Biochemist: The target is a toxin from Methylococcales, possibly one domain of it: MQIKKTVLADEDLVDIYLYGSQNFGQSQAERYFAEINQAFSFLAVNPWVANERPEFVPPARIHPHGKHLIVYTVEDDFLLIVRVLHQRMDIKQHI

The starting binder is a nanobody: DVQLVESGGGLVQPGGSLRLSCAASESLSGINIVAWYRQGPGEQRELVAVIFSNGVTKYADSVKGRFTISRDNAKNMVYLLMSNLRPEDTAVYYCNRFPYDPWGQGTQVTVSS

Predicted starting complex, target first:
Amino acid sequence: MQIKKTVLADEDLVDIYLYGSQNFGQSQAERYFAEINQAFSFLAVNPWVANERPEFVPPARIHPHGKHLIVYTVEDDFLLIVRVLHQRMDIKQHI
Amino acid sequence: DVQLVESGGGLVQPGGSLRLSCAASESLSGINIVAWYRQGPGEQRELVAVIFSNGVTKYADSVKGRFTISRDNAKNMVYLLMSNLRPEDTAVYYCNRFPYDPWGQGTQVTVSS
Repeated sequence: MQIKKTVLADEDLVDIYLYGSQNFGQSQAERYFAEINQAFSFLAVNPWVANERPEFVPPARIHPHGKHLIVYTVEDDFLLIVRVLHQRMDIKQHI
Repeated sequence: DVQLVESGGGLVQPGGSLRLSCAASESLSGINIVAWYRQGPGEQRELVAVIFSNGVTKYADSVKGRFTISRDNAKNMVYLLMSNLRPEDTAVYYCNRFPYDPWGQGTQVTVSS
């Protein structure tokens, strides 16, 4: 399944990379970033692993990784990464 | 595949300014995120600045307020305007699309009196 990302998901990823680099060093930031991308690949193969959450409009699925939540939807031909939010964020305010 | 080629490096005194250029071989409109990275002597490569296709910019804390990234889609160019340069800004600067490899040759910036 092809992976696509929203503009905001791409911004989230850059923020995660910058934060990690500045606070934990470049090597750890790159490792964590690679882990997130591996989680995207896992979800592209296993898109149904998380249940759809009907409290969101449109409904979305949430997969935890590390300190972040991967918010995604399954479209006809692709997996859409909607956001990558810190686990303490209010998901509804950021979707 | 779009190639990004860096230029504009050189020797500059502390407090000086320099503008780096990143030329795309094809249209930039297909590239969402263009990034400048740098690698100083004996250091790991670090992300310095990014610009998104929608014009949003983000900076490492070490360069905020001194560096400005800009994008000219009509010319297929991305620029990094570096102001108030310091010796610690000495590095090879790389332009690439985030988070893509492989890296180009880069352009050397040396800040020395």

Where do they meet?

Structural biologist: All structures and outcomes here are computed, not measured. Numbering is sequential along each chain, without an antibody scheme. The target site is mostly helical, with acidic Asp10, Glu11 and Asp15 beside a hydrophobic surface that includes Val14, Tyr17, Leu18 and Phe33. The binder's CDR1 and CDR2 face the acids and Val14, CDR3 covers the aromatics, and the framework reaches target Leu18, Gln22 and Gln26.

Biochemist: I can only afford variants that improve binding. Does Ile33Leu with Phe52Leu qualify? Binder Ile33 touches target Asp10, and Phe52 covers target Asp10, Glu11 and Val14.

Structural biologist: It qualifies; predicted binding goes up, making this the running best. Leu33 stays against target Asp10, while Leu52 trades Val14 for Val7. Binder Asn32 gains a hydrogen bond to the backbone of target Lys5, and Lys58 a salt bridge to target Glu11. Better seating of these neighbours may explain the gain.

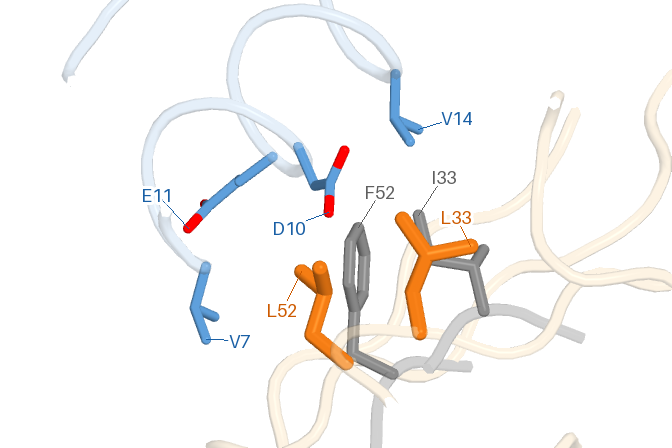
Phe52Leu and Ile33Leu near target Val7, Asp10, Glu11 and Val14, with old side chains gray, new ones orange and target residues blue. These views use one predicted model apiece and draw its polar contacts as dashes; the text follows the consensus of the predictions, so the two can differ.

Biochemist: Should I prioritize Asn32Met, Leu33Tyr and Tyr59Leu? Asn32 hydrogen-bonds to target Lys5 and Asp10, Leu33 touches that aspartate, and Tyr59 grazes target Leu18.

Structural biologist: No, predicted binding falls sharply. Tyr33 hydrogen-bonds to target Asp10, but Met32 merely rests against it. Methionine cannot replace the amide's two hydrogen bonds, which probably contributes.

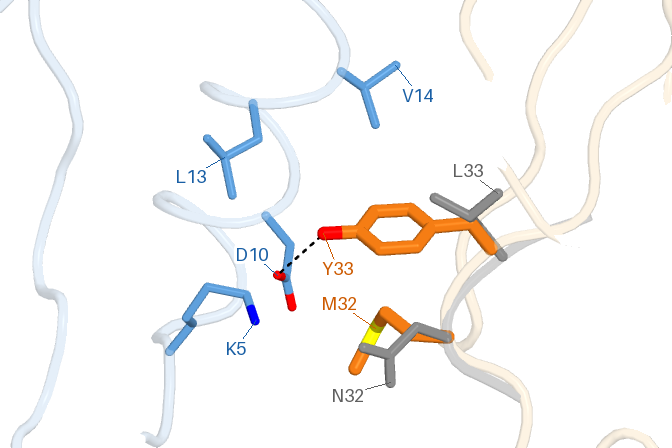
Leu33Tyr and Asn32Met near target Lys5, Asp10, Leu13 and Val14, with the old binder laid onto the new pose.

Biochemist: Is binding lost with Val56His and Tyr100Asp? Val56 hardly reaches target Glu11, and Tyr100 hydrogen-bonds to target Lys5.

Structural biologist: No, a gain is predicted, and both changes join the running best. His56 hydrogen-bonds to target Glu11, and Asp100 forms a salt bridge with target Lys5. Each gives a charged residue a suitable partner, so either could be responsible.

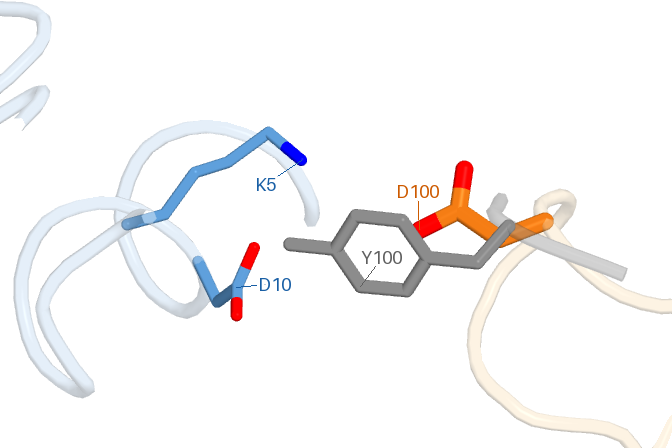
Tyr100Asp near target Lys5 and Asp10.

Biochemist: Tell me whether Leu33Lys with Leu52Arg gains or loses affinity. Both leucines touch target Asp10, and Leu52 also meets target Val7 and Glu11.

Structural biologist: It loses a great deal of predicted affinity, and the binder cannot be placed reliably. Positive charges look sensible beside acids, but these long, charged side chains may be hard to bury here.

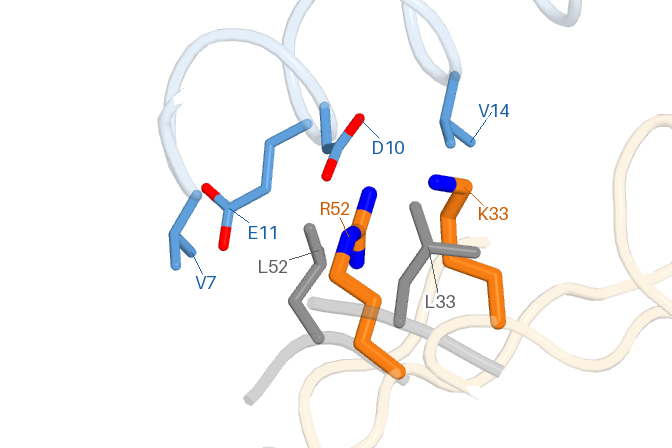
Leu52Arg and Leu33Lys with target Val7, Asp10, Glu11 and Val14.

Biochemist: Would ordering Tyr59Ile, Phe98Leu and Pro99Val give me a better binder? Tyr59 skims target Leu18 and Gln22, Phe98 covers target Leu13, Val14, Tyr17 and Phe33, and Pro99 touches that last ring.

Structural biologist: No, the prediction is a worse binder. Val99 keeps target Phe33, but Ile59 has no stable partner, Leu98 misses target Tyr17, and binder Asp100 loses its salt bridge. Leucine may be too small to span the patch.

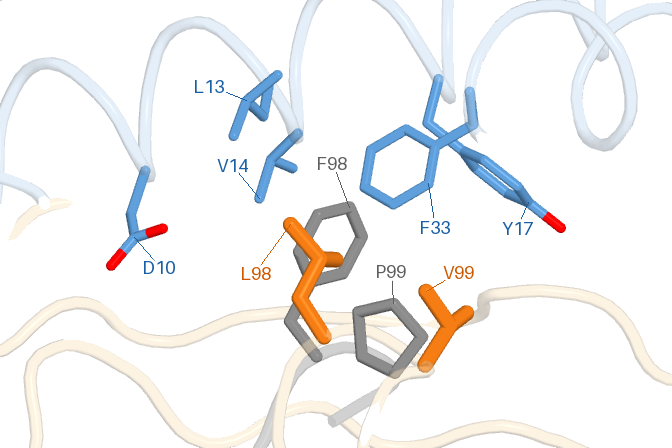
Phe98Leu and Pro99Val near target Leu13, Val14, Tyr17 and Phe33.

Biochemist: Does Ser53Leu with His56Asn qualify for my budget? Ser53 brushes target Val7, and His56 hydrogen-bonds to target Glu11.

Structural biologist: It doesn't; predicted binding is about flat, so the running best stands. Leu53 rests on target Val7, and Asn56 keeps the hydrogen bond, suggesting that another polar side chain can serve there. Binder Asp100 loses its salt bridge.

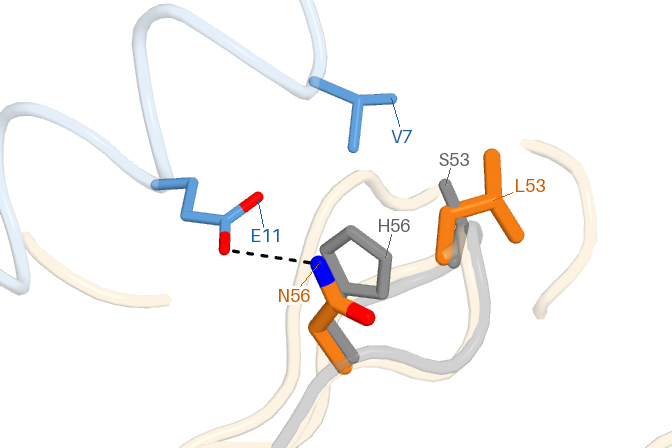
His56Asn and Ser53Leu near target Val7 and Glu11.

Biochemist: Should I prioritize Leu52Phe with Asn54Ser? Leu52 touches target Val7, Asp10 and Glu11, while Asn54 touches the same valine and hydrogen-bonds to the glutamate.

Structural biologist: No, predicted binding falls. Phe52 adds target Val14, but the shorter Ser54 scarcely reaches target Glu11, which also loses its salt bridge to binder Lys58. That thinner polar network probably outweighs the added packing.

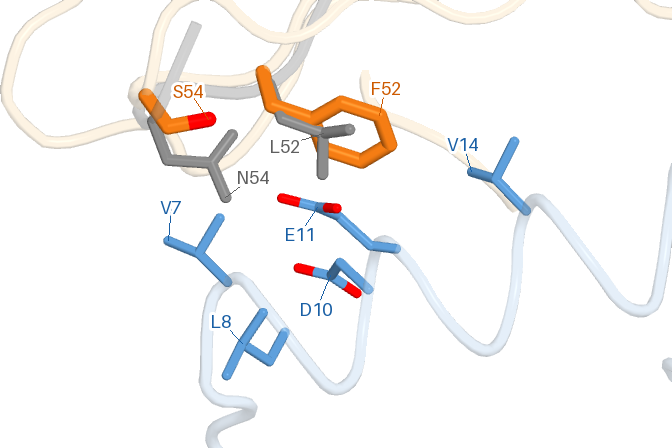
Leu52Phe and Asn54Ser near target Val7, Asp10, Glu11 and Val14.

Biochemist: Is binding lost with Leu52Phe, Lys58Arg and Pro99Leu? Leu52 has those same contacts, Lys58 pairs with target Glu11 and Asp15, and Pro99 touches target Phe33.

Structural biologist: No, it is predicted to improve, and this becomes the running best. Phe52 adds target Val14, Arg58 holds both salt bridges, and Leu99 reaches target Tyr17 as well as Phe33. Broader hydrophobic coverage with the acids still paired may explain it, although binder Asp100 loses its salt bridge.

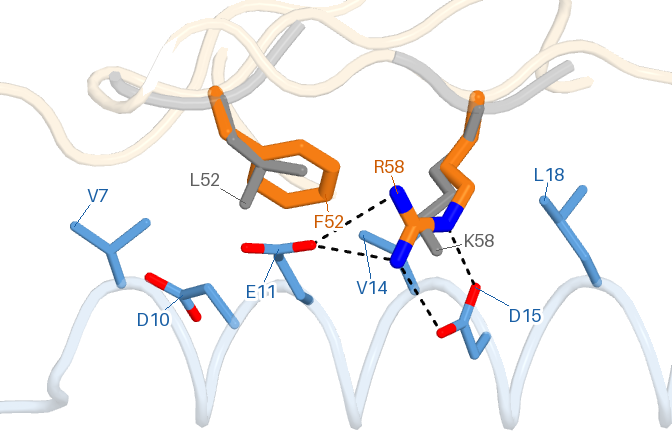
Lys58Arg and Leu52Phe near target Asp10, Glu11, Val14 and Asp15.

Biochemist: Does Asn32Leu with Leu99Ile gain or lose affinity? Asn32 hydrogen-bonds to the target's Asp10 and Lys5 backbone, and Leu99 lies against target Tyr17 and Phe33.

Structural biologist: It loses heavily in predicted affinity. Ile99 keeps both aromatic partners, whereas Leu32 only skims the target. The missing hydrogen bonds are the likelier cause, since leucine has roughly asparagine's shape without its polarity.

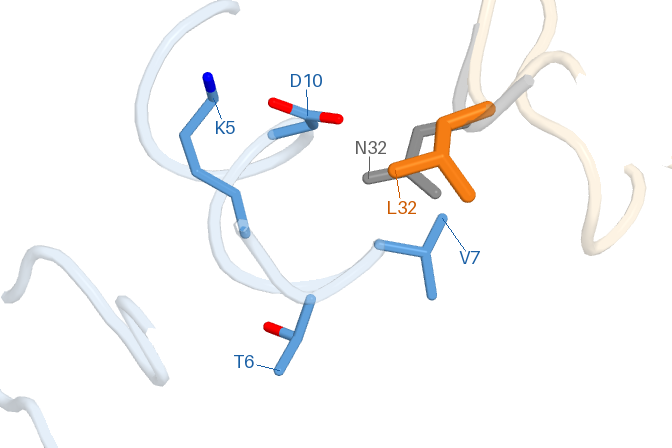
Asn32Leu near target Lys5, Thr6, Val7 and Asp10.

Biochemist: Would Leu33Tyr with Val50Leu give me a better binder? Leu33 sits against target Asp10, and Val50 against target Val14.

Structural biologist: No, a far worse one is predicted. Both keep their partners, but binder Leu47, Arg58 and Phe98 lose contact with target Tyr17, Val14 and Leu13, respectively. The extra bulk may wedge the surfaces apart.

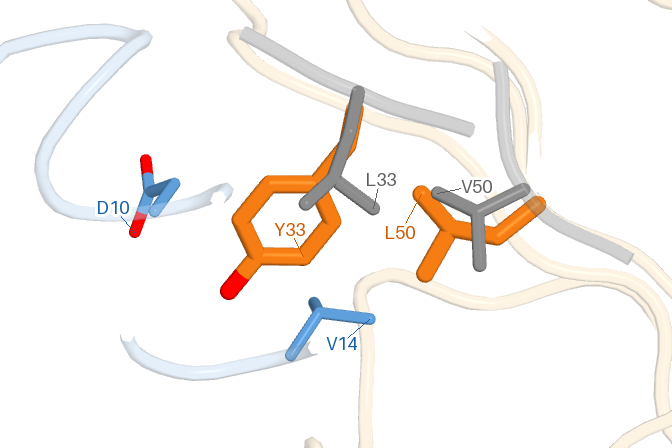
Leu33Tyr and Val50Leu near target Asp10 and Val14.

Biochemist: Does Asn32Leu with Phe98Tyr earn a place in my budget? Asn32 bonds to target Lys5 and Asp10, and Phe98 covers target Leu13, Val14, Tyr17 and Phe33.

Structural biologist: It doesn't; computed binding drops steeply. Leu32 makes only glancing contacts, and Tyr98 has no consistent ones. The hydrophobic patch may not accommodate a hydroxyl, though losing the asparagine could account for much of the drop.

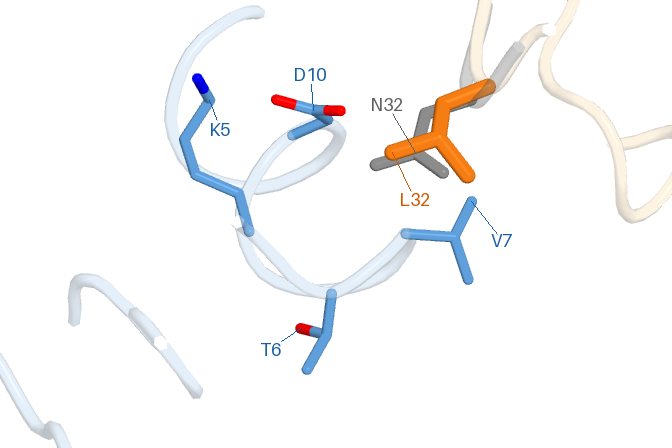
Asn32Leu beside target Lys5, Thr6, Val7 and Asp10.

Biochemist: Should I prioritize Phe52Lys, Ser53Leu and His56Thr? Phe52 spans target Val7, Asp10, Glu11 and Val14, Ser53 brushes the first valine, and His56 bonds to the glutamate.

Structural biologist: No, expected binding falls a long way, with no trustworthy pose to inspect. Leu53 appeared earlier without a net loss, so I suspect the charge at 52, though Thr56 may contribute.

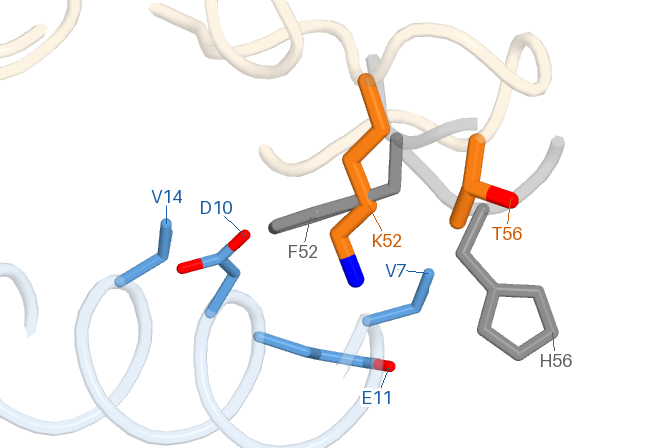
Phe52Lys and His56Thr with target Val7, Asp10, Glu11 and Val14.

Biochemist: Is binding lost with Asn32Ala, Phe52Leu and Phe98Leu? Asn32 bonds to target Lys5 and Asp10, while both rings touch target Val14 and its neighbours.

Structural biologist: Yes, predicted binding declines greatly. Ala32 makes neither hydrogen bond, Leu52 loses both target valines, and Leu98 loses target Leu13 and Tyr17. Leu52 served in an earlier running best, so the other two changes look more suspect.

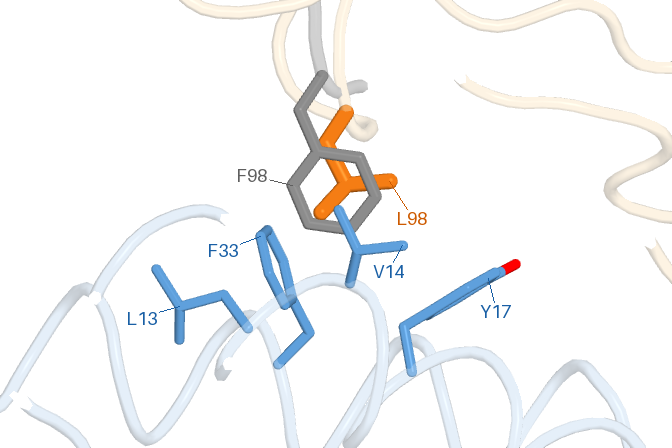
Phe98Leu near target Leu13, Val14, Tyr17 and Phe33.

Biochemist: Tell me whether Asn32Met, His56Phe and Leu99Ile together gain or lose affinity. Asn32 bonds to target Lys5 and Asp10, His56 to target Glu11, and Leu99 touches target Tyr17 and Phe33.

Structural biologist: They lose much of the modelled affinity. The binder shifts, putting Met32 on target Tyr17 and Phe33, Phe56 on target Asp10, Glu11 and Val14, and Ile99 by target Ser21 and Gln22. Removing two polar anchors probably lets it slip.

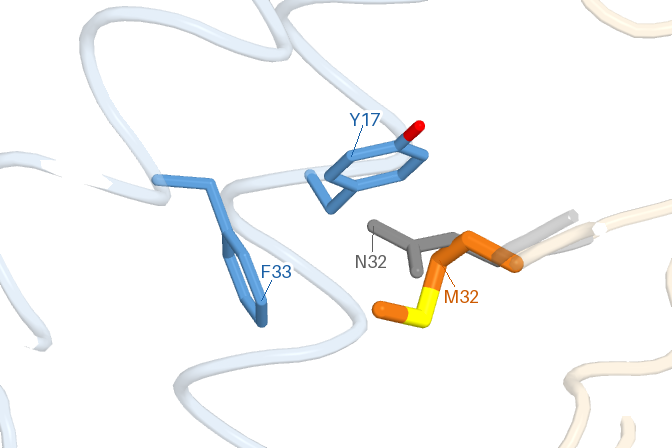
Asn32Met near target Tyr17 and Phe33, with the old binder laid onto the new pose.

Biochemist: Would ordering Leu33Phe with Tyr59Val give me a better binder? Leu33 touches target Asp10, and Tyr59 grazes target Leu18.

Structural biologist: No, it is predicted to be much worse. The new ring still touches target Asp10, and Val59 makes no lasting contact. These small differences don't explain so large a loss.

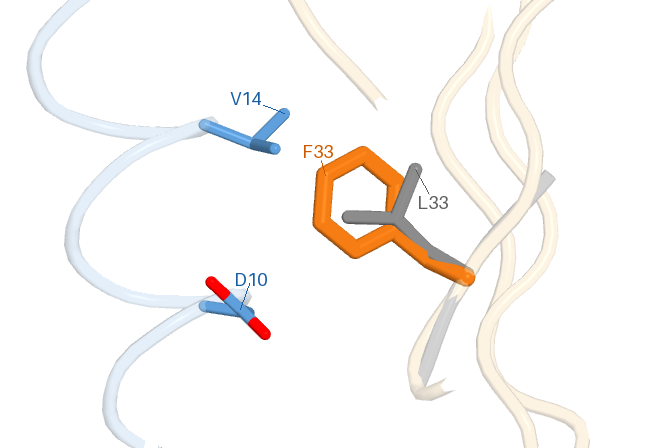
Leu33Phe near target Asp10 and Val14.

Biochemist: Does Ser53Phe with Phe98Ile qualify for my budget? Ser53 brushes target Val7, and Phe98 covers target Leu13, Val14, Tyr17 and Phe33.

Structural biologist: It doesn't; predicted binding goes far down. Phe53 still only brushes the valine, while Ile98 disengages from the patch. A branched aliphatic side chain apparently cannot stand in for the broad ring.

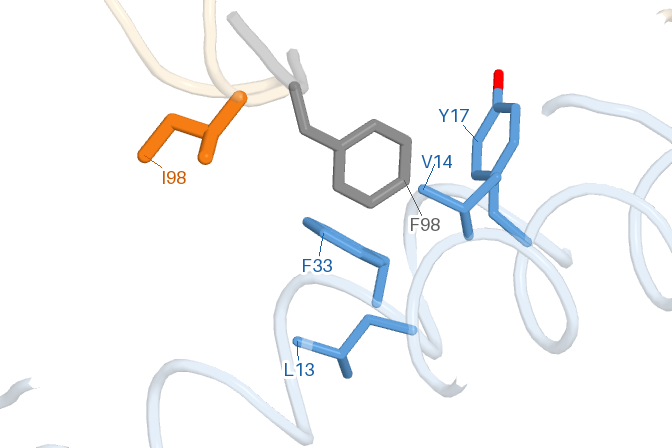
Phe98Ile with target Leu13, Val14, Tyr17 and Phe33.

Biochemist: Should I prioritize Asn32Ile, Phe52Gly and Phe98Pro? Asn32 bonds to target Lys5 and Asp10, and the two rings together cover target Val7, Val14, Tyr17 and their neighbours.

Structural biologist: No, predicted binding falls drastically, and no dependable pose emerges. Removing the amide and both rings probably leaves too little to hold the binder in place.

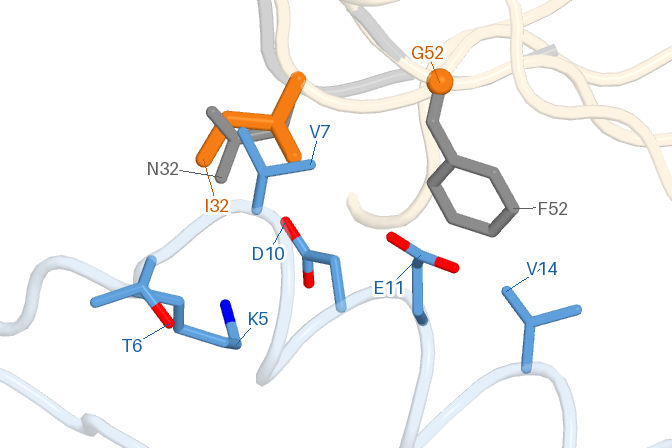
Asn32Ile and Phe52Gly with target Lys5, Val7, Asp10, Glu11 and Val14, the variant laid onto the earlier design's pose.

Biochemist: Which design is best overall?

Structural biologist: The one carrying Ile33Leu, Val56His, Lys58Arg, Pro99Leu and Tyr100Asp, with Phe52 restored. It is predicted to bind far better than the start, with a confidently modelled interface. Its sequence is: DVQLVESGGGLVQPGGSLRLSCAASESLSGINLVAWYRQGPGEQRELVAVIFSNGHTRYADSVKGRFTISRDNAKNMVYLLMSNLRPEDTAVYYCNRFLDDPWGQGTQVTVSS

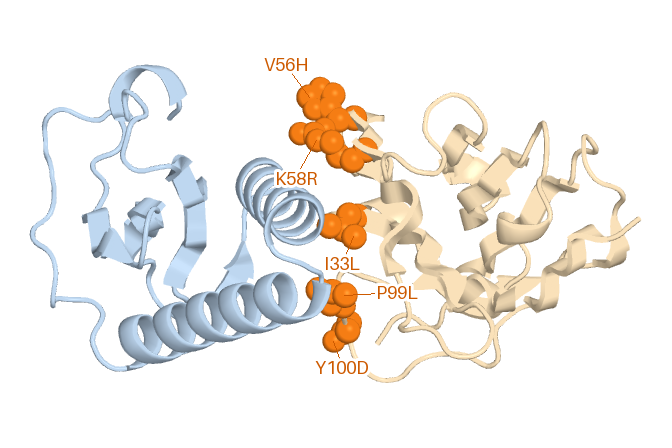
The final complex, with the target pale blue, the binder pale orange and side chains that differ from the start as orange spheres.

Biochemist: So what does this target want from a binder?

Structural biologist: The changes came in groups, so individual roles are inferred. The predictions favor polar partners for the target's acids: binder Asn32 for target Asp10 and the Lys5 backbone, Asn54 and a hydrogen-bonding residue at 56 for target Glu11, and a positive charge at 58 for target Glu11 and Asp15.

They also favor fitted hydrophobic packing: binder Phe98 across target Leu13, Val14, Tyr17 and Phe33, Leu99 beside it, phenylalanine or leucine at 52, and modest aliphatic side chains at 33 and 50. The salt bridge from binder Asp100 appears dispensable.

They disfavor variants with a nonpolar residue at binder position 32, a ring at 33, a positive charge at 33 or 52, or any of the replacements tried for Phe98.